Client: The target is a transglycosylase SLT domain-containing protein from Thiolapillus sp.

Target sequence: RYTKGMQRIRRELVFALVEGLWLQVAAASPPAFQEIGKKQGIPGDVLYALALTESGRALKGRRQIVPWPWTLNIAGKSHYYNSKKAACSALKQAVEDGKQVDAGFMQVNWYHNGRHMVKAPCDLLSPWKNITLGARILARERRENGGSLFRAIGTYHTGSENTPERAKRAMRYRLRVAKHYSSLKKK

Starting minibinder: MSREELIEKIKELPDDMGPGDEVMKKMKENGLDPDKMSTEELEELLENLEEAFRKFLKYIIDPD

Predicted structure:
């Protein structure tokens, strides 16, 4: 009889405790990206533009792509899962098979980054952790590029710009991110 | 779902939508300690956390 009443009371308390850590703000990018970006000195709108570039997918009935938490790129092919559990099963299999895999909102590569930053592959599928890892990787790239966020966005994708081919791919990636960033600023 | 599985999920979900240690600390301070709750209370808590997580994802996936 009081189950709905108790559930409502507990729901409001749970929401207050969780939402108090990422307060709703009027911004172009979601509060989580603003908060995580702030901790790394990365603008939240830039971080969100990266997420759109990395894990963006089309959804039925929407004009714009959306970033997707359970996105895997396995051996160069994109896969989108409806749940963390389904993505985790596929991720474990890809790692066991020795395949290259990028995971989550920020498409963190397991072999180059993830395995050095988390305890298990499926930790990359935790949405908050994945965004945090992506922000830390971008911040590292910025430090390694003389503080240049412009260069860091490119090397986030390519690892370096030390060949003409890598430099060209890095610039192409920056243009994709810049396009998403511009779209965010127009509202 | 067993009591142990409920507790495991309740302790994991805060990490999916925020700084999990801080969230868990605040939950315990407000009487929501998974290790001291009945199975029925744990089921309600988990349902509420899952709804909070869906809202968190909605803010990211549906920016409008």
């Amino acid at each position: 009889r009081y189950t709905k009443g108790m559930q409502r009371i507990r729901r409001e308390l749970v929401f207050a405790l969780v939402e108090g850590l990422w307060l709703q703000v009027a911004a172009a990018s979601p509060p989580a990206f603003q908060e995580i970006g702030k901790k790394q000195g990365i603008p939240g709108d830039v971080l969100y533009a990266l997420a759109l570039t990395e894990s963006g997918r089309a959804l039925k009935g929407r004009r714009q792509i959306v970033p997707w938490p359970w996105t895997l790129n396995i051996a160069g092919k994109s896969h989108y899962y409806n749940s963390k559990k389904a993505a985790c099963s596929a991720l474990k299999q890809a790692v066991e098979d020795g395949k290259q895999v990028d995971a989550g909102f920020m498409q963190v590569n397991w072999y180059h980054n993830g395995r050095h930053m988390v305890k298990a592959p499926c930790d990359l599928l935790s949405p908050w952790k994945n965004i945090t890892l992506g922000a830390r990787i971008l911040a590292r790239e910025r430090r390694e590029n003389g503080g240049s966020l412009f260069r860091a966005i490119g090397t986030y994708h390519t690892g370096s710009e030390n060949t003409p081919e890598r430099a060209k791919r890095a610039m192409r990636y920056r243009l994709r991110v810049a396009k998403h960033y511009s779209s965010l600023k127009k509202k | 779902m067993s009591r142990e599985e409920l507790i495991e999920k309740i302790k994991e979900l805060p990490d999916d939508m925020g700084p999990g240690d801080e969230v868990m600390k605040k939950m315990k301070e407000n009487g929501l300690d998974p290790d001291k709750m009945s199975t029925e209370e744990l089921e309600e808590l988990l349902e509420n956390l899952e709804e909070a997580f869906r809202k968190f994802l909605k803010y990211i996936i549906d920016p409008d």

Consultant: Every structure and binding effect discussed here is computed, and none is measured.

Client: In the first round, does p.Glu44Thr with p.Phe56Met give the target a stronger partner than the starting design?

Consultant: No, a far weaker one is predicted. In the binder's third helix, Glu44 forms a salt bridge with target Arg10, and Phe56 rests against target Trp22, Ala32, Pro127 and Trp128. The variant has no reliable placement. Losing an aromatic ring among those nonpolar groups could be costly, but the edits cannot be judged separately.

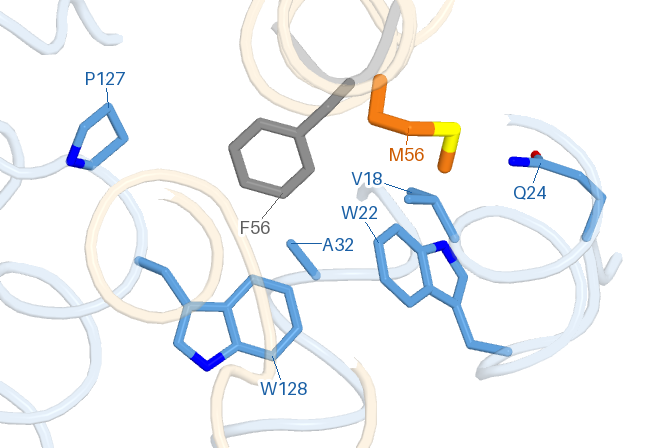
p.Phe56Met near target Trp22, Ala32, Pro127 and Trp128, with the old side chain gray, the new one orange and target residues blue. Dashes in these pictures mark polar contacts in a single prediction; the text counts only contacts that most of the models share.

Client: Does p.Glu51Trp with p.Asp62Trp improve complementarity at the interface?

Consultant: No, predicted binding worsens. Binder Glu51, in the third helix, pairs with target Arg11, while Asp62, in the tail, pairs with target Arg62. Tryptophans add bulk and remove both charges. The modelled complex becomes uncertain, and either edit could be responsible.

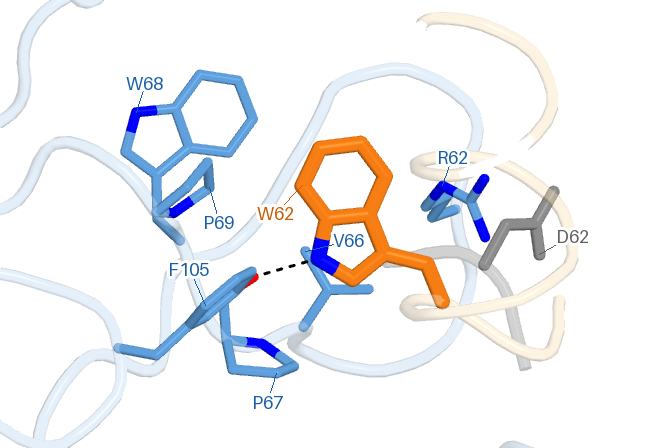
p.Asp62Trp near target Arg62, Val66 and Trp68.

Client: Does p.Asp62Tyr alone make the binder stick better?

Consultant: No, it makes computed binding worse. Tyrosine lies against target Leu59, Arg62 and Val66 but gives up the salt bridge to Arg62. The extra contact apparently cannot replace the charge pairing.

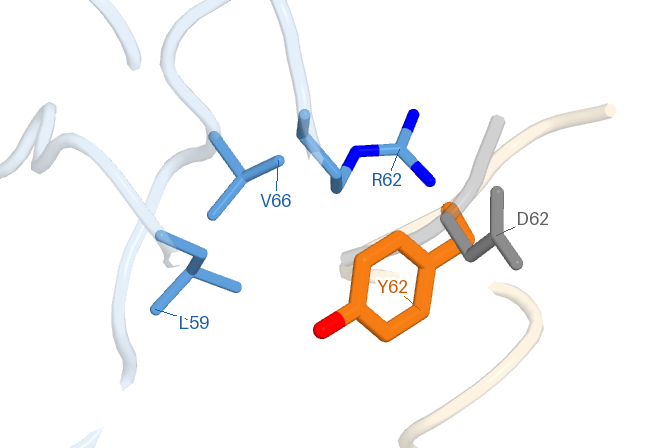
p.Asp62Tyr with target Leu59, Arg62 and Val66.

Client: Does the variant with p.Asn30Leu and p.Leu49Tyr bind less well than the current lead?

Consultant: Yes, much less well, by prediction. Binder Asn30, in the second helix, meets target Leu13, and Leu49, in the third, meets target Val14. No dependable arrangement emerges for the variant. Tyrosine might crowd the neighboring helix of the target, though this pair does not isolate that effect.

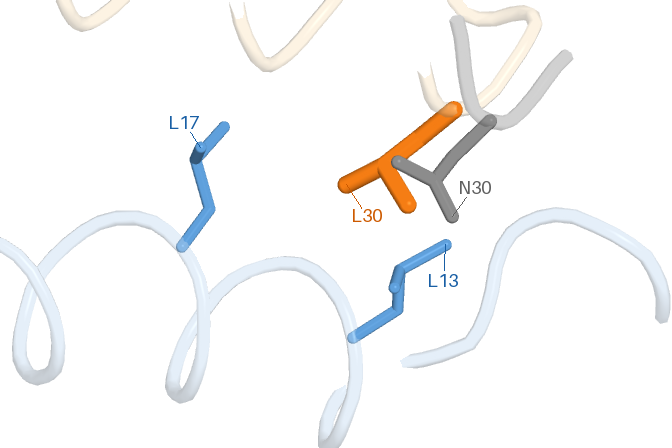
p.Asn30Leu beside target Leu13 and Leu17.

Client: I need a binder at least as good as the current lead. Does p.Tyr59Asp clear that bar?

Consultant: Yes, it is predicted to surpass it and becomes the current lead. Late in the third helix, Tyr59 leans on target Trp22, whereas aspartate only grazes target Pro30. Binder Ile61 gains contact with target Phe105, while binder Glu41 loses its salt bridge to target Arg10. These shifts do not clearly explain the gain.

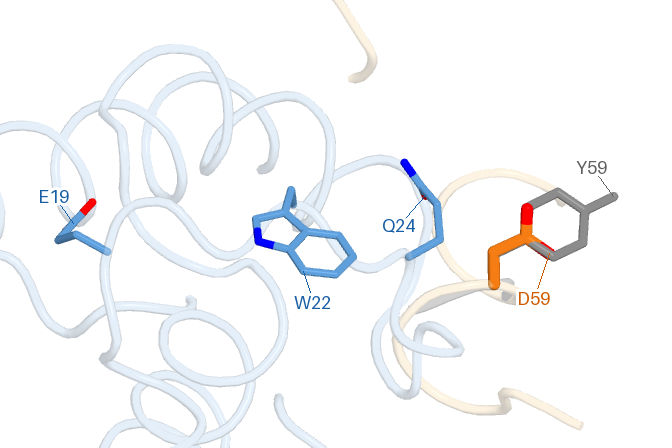
p.Tyr59Asp near target Glu19, Trp22 and Gln24.

Client: Does p.Gly18Phe give the target a stronger partner?

Consultant: No, a much weaker one is expected. Gly18, in the loop after the binder's first helix, just brushes target Trp128. With phenylalanine, the binder's position is unresolved, perhaps because the ring has too little room.

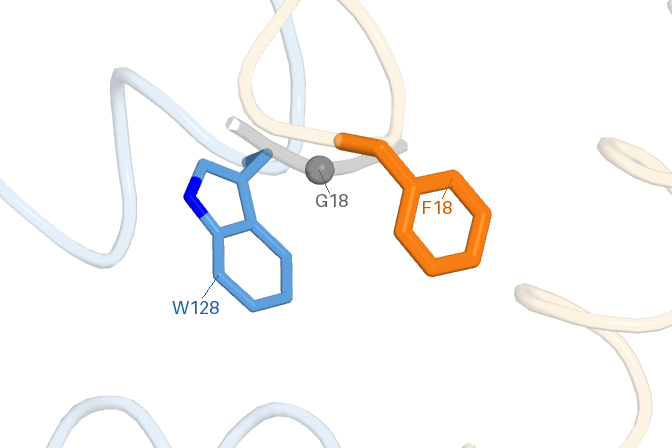
p.Gly18Phe laid onto the earlier design's pose, beside target Trp128.

Client: Does p.Gly18Ala with p.Ala52Val improve complementarity?

Consultant: Yes, modelled binding improves, and both edits join the current lead. Ala18 lightly touches target Val18, Leu21 and Trp22 as well as Trp128. In the third helix, Ala52 has no consistent contact in the preceding lead, but valine nestles against target Val14, Phe15 and Val18. Modest nonpolar additions plausibly fill gaps, although neither edit can take the credit alone.

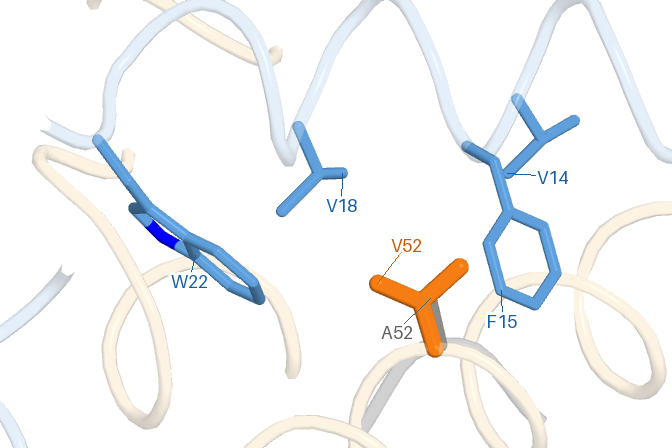
p.Ala52Val with target Val14, Phe15, Val18 and Trp22, the old binder laid onto the new pose.

Client: Does p.Leu57Phe make the binder stick better?

Consultant: No, it makes predicted binding far worse. Leu57, in the third helix, sits among target Pro69, Trp70, Phe105 and Pro127. The phenylalanine variant finds no convincing fit, suggesting that shape matters in this hydrophobic pocket.

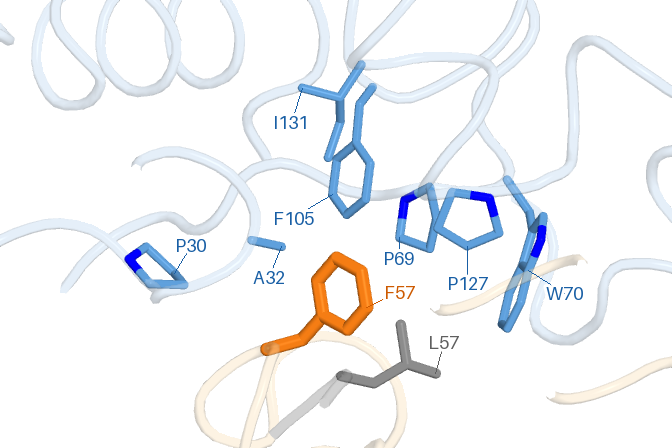
p.Leu57Phe among target Pro69, Trp70, Phe105 and Pro127.

Client: Does the variant with p.Val52Leu and p.Ile61Leu bind less well than the current lead?

Consultant: Yes, far less well in the predictions. Leu52 keeps valine's contacts and reaches target Glu19, while binder Lys55 stops resting against target Phe15 and Glu19. At the third helix's end, Leu61 retains target Trp68 but trades Phe105 for Val66. Altered branching may disturb the fit at either site.

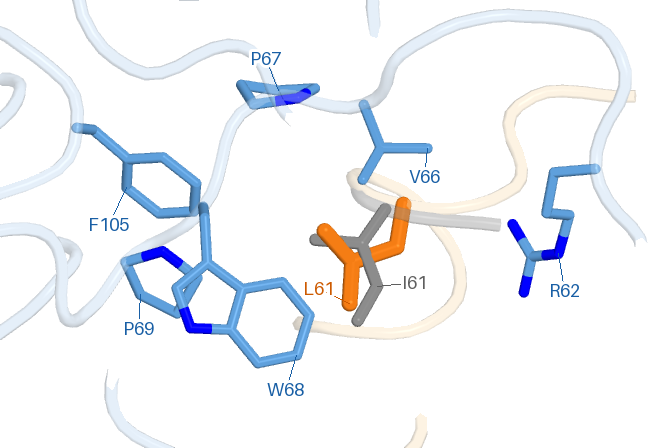
p.Ile61Leu near target Val66, Trp68 and Phe105.

Client: Is p.Met17Ser at least as good as the current lead?

Consultant: No, it is predicted to fall far short. At the end of the first helix, serine keeps the backbone hydrogen bond to target Trp22 but loses methionine's contact with target Val18. The long nonpolar side chain therefore seems important.

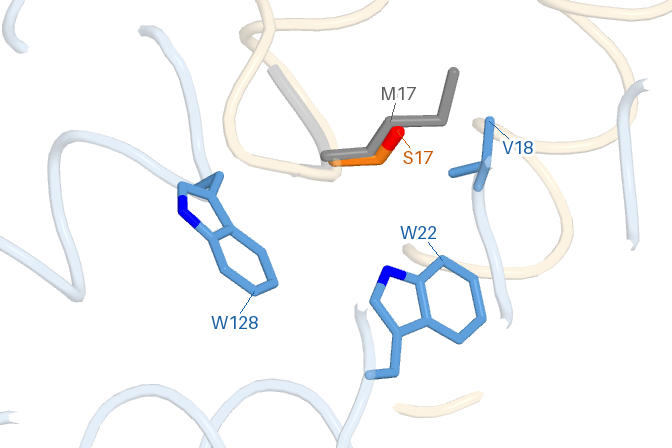
p.Met17Ser with target Val18, Trp22 and Trp128.

Client: Does p.Leu57Glu give the target a stronger partner?

Consultant: No, a far weaker one is computed, with no trustworthy placement. Glutamate would bring charge into leucine's pocket beside target Trp70 and Phe105. Together with the phenylalanine result, this suggests the site needs both nonpolar character and a suitable shape.

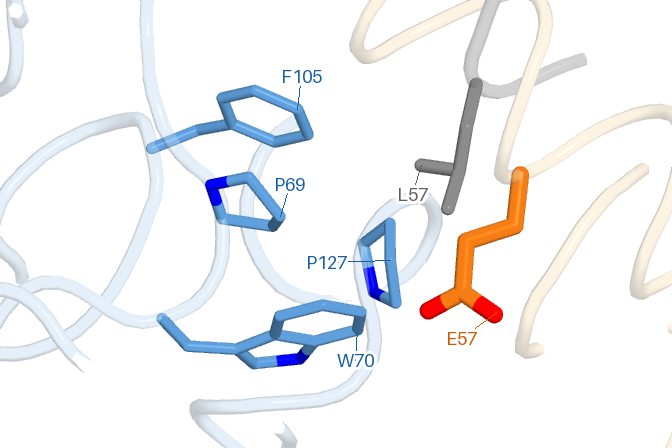
p.Leu57Glu among target Pro69, Trp70, Phe105 and Pro127.

Client: Does p.Asp16Phe improve complementarity?

Consultant: No, predicted binding worsens sharply. Asp16, in the first helix, makes a salt bridge with target Lys84, a hydrogen bond to Ser126 and a backbone hydrogen bond with Trp128. Phenylalanine cannot reproduce the polar side-chain bonds, which may be why the variant's position is uncertain.

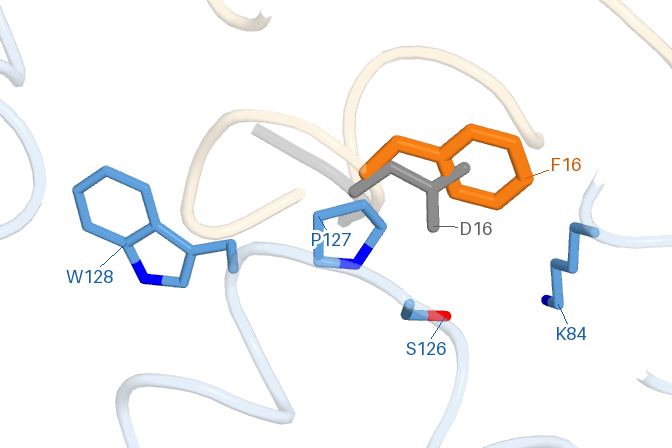
p.Asp16Phe near target Lys84, Ser126, Pro127 and Trp128.

Client: Does p.Glu51Met make the binder stick better?

Consultant: No, expected binding stays roughly where it was, so the lead keeps Glu51. Methionine loses the salt bridge to target Arg11 but still lies along Arg11 and Phe15. A flexible side chain covering that surface appears sufficient.

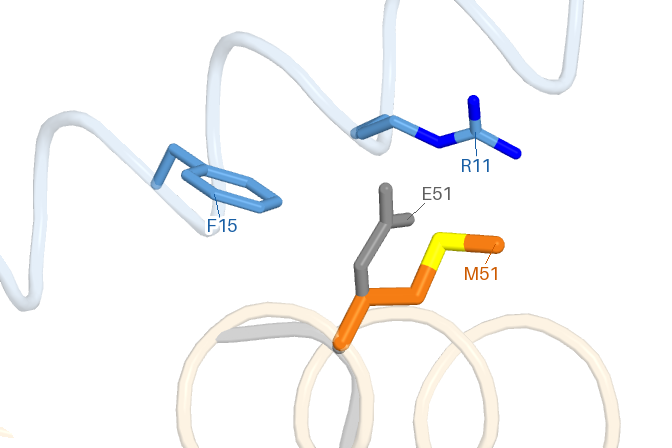
p.Glu51Met with target Arg11 and Phe15.

Client: Does the p.Asp62Glu variant bind less well than the current lead?

Consultant: No, about as well by prediction, and Asp62 stays. The longer acid preserves the salt bridge to target Arg62, although binder Ile61 loses touch with target Phe105. Given the tyrosine result, charge seems to matter more here than exact length.

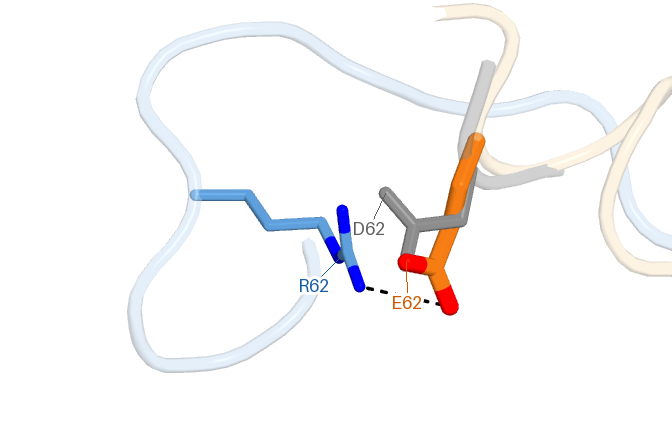
p.Asp62Glu beside target Arg62.

Client: Does p.Phe53Ser at least match the current lead?

Consultant: No, its modelled binding falls far short. Phe53, in the third helix, presses against target Trp70 and Pro127, while serine makes no lasting contact. Binder Phe56 also loses target Pro127, and binder Ile60 loses its backbone hydrogen bond to target Tyr48. The ring may help seat this whole stretch.

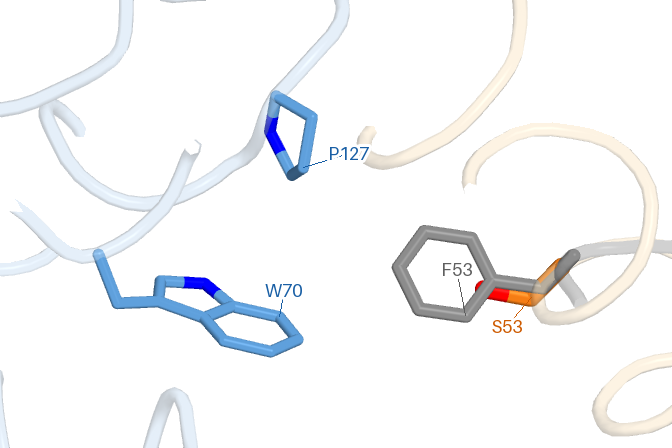
p.Phe53Ser with target Trp70 and Pro127.

Client: Does p.Glu44Gln give the target a stronger partner?

Consultant: Yes, a stronger one is predicted, and it becomes the current lead. In the preceding lead, Glu44 forms a salt bridge with target Arg8 and a hydrogen bond to the backbone of Ile9. Neutral glutamine only skims target Tyr2 and Gln7, so the contacts leave the improvement unexplained.

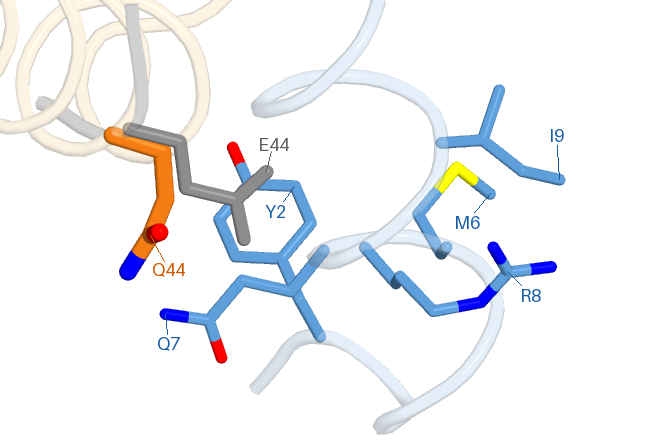
p.Glu44Gln near target Tyr2, Gln7, Arg8 and Ile9.

Client: Does p.Glu40Val improve complementarity?

Consultant: No, computed binding is essentially unchanged, and Glu40 is retained. Early in the third helix, it only brushes target Arg1 and Tyr2, and valine makes no regular contact. This position appears peripheral.

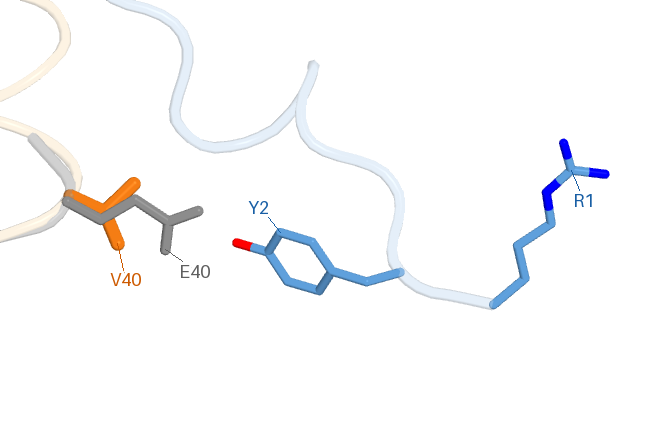
p.Glu40Val near target Arg1 and Tyr2.

Client: Does p.Pro19Ala with p.Phe53Met make the binder stick better?

Consultant: No, predicted binding is much worse. In the binder's first loop, Pro19 fits against target Leu21 and Trp128, which alanine scarcely reaches. Met53 keeps target Pro127 but loses Trp70, and binder Leu57 loses target Phe105. This echoes the serine result at position 53, though losing proline's rigidity could also contribute.

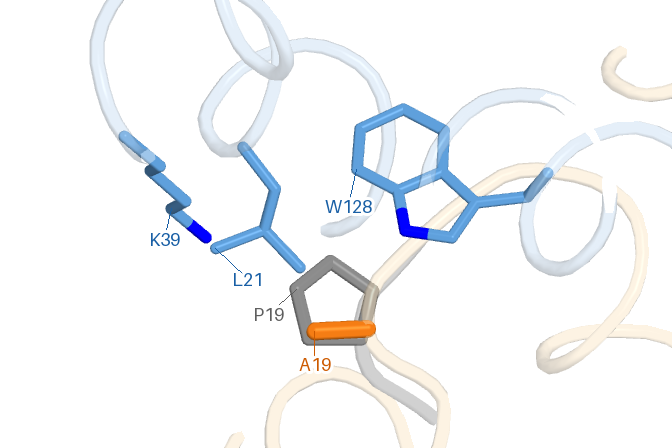
p.Pro19Ala near target Leu21, Lys39 and Trp128.

Client: Which design is best overall?

Consultant: The one carrying p.Gly18Ala, p.Glu44Gln, p.Ala52Val and p.Tyr59Asp. It is predicted to bind far better than the starting design, with a confidently modelled interface.

Final sequence: MSREELIEKIKELPDDMAPGDEVMKKMKENGLDPDKMSTEELEQLLENLEEVFRKFLKDIIDPD

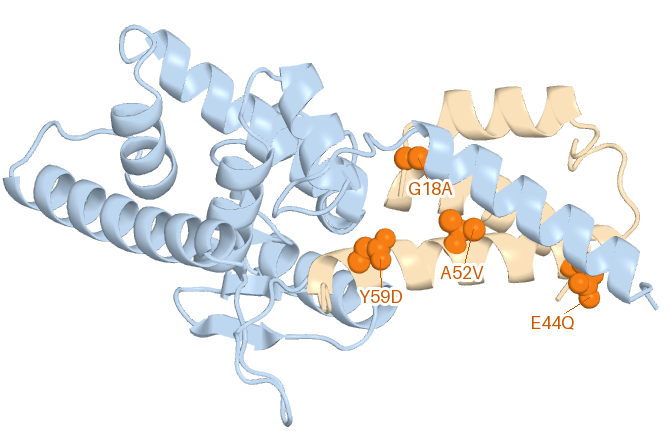
The whole final complex, with the target pale blue, the binder pale orange and side chains that differ from the start as orange spheres.

Client: What does this target want from a binder?

Consultant: The predictions favor a closely fitted hydrophobic face. It needs an aromatic ring at binder position 53 against target Trp70 and Pro127, leucine at 57 in the adjoining pocket, and a long nonpolar residue at 17 against target Val18. Phe56, Ile61, Pro19, Ala18 and Val52 belong to the favored binder too, though their support comes from paired edits.

Around that face, the predictions favor aspartate at binder position 16 for target Lys84 and Ser126, and an acid at 62 for target Arg62. They prefer glutamine to glutamate at 44 and aspartate to tyrosine at 59, for unclear reasons, and tolerate nonpolar replacements at 40 and 51. They argue against bulky aromatics at 16, 18, 57 and 62, charge at 57, and small polar residues at 17 and 53.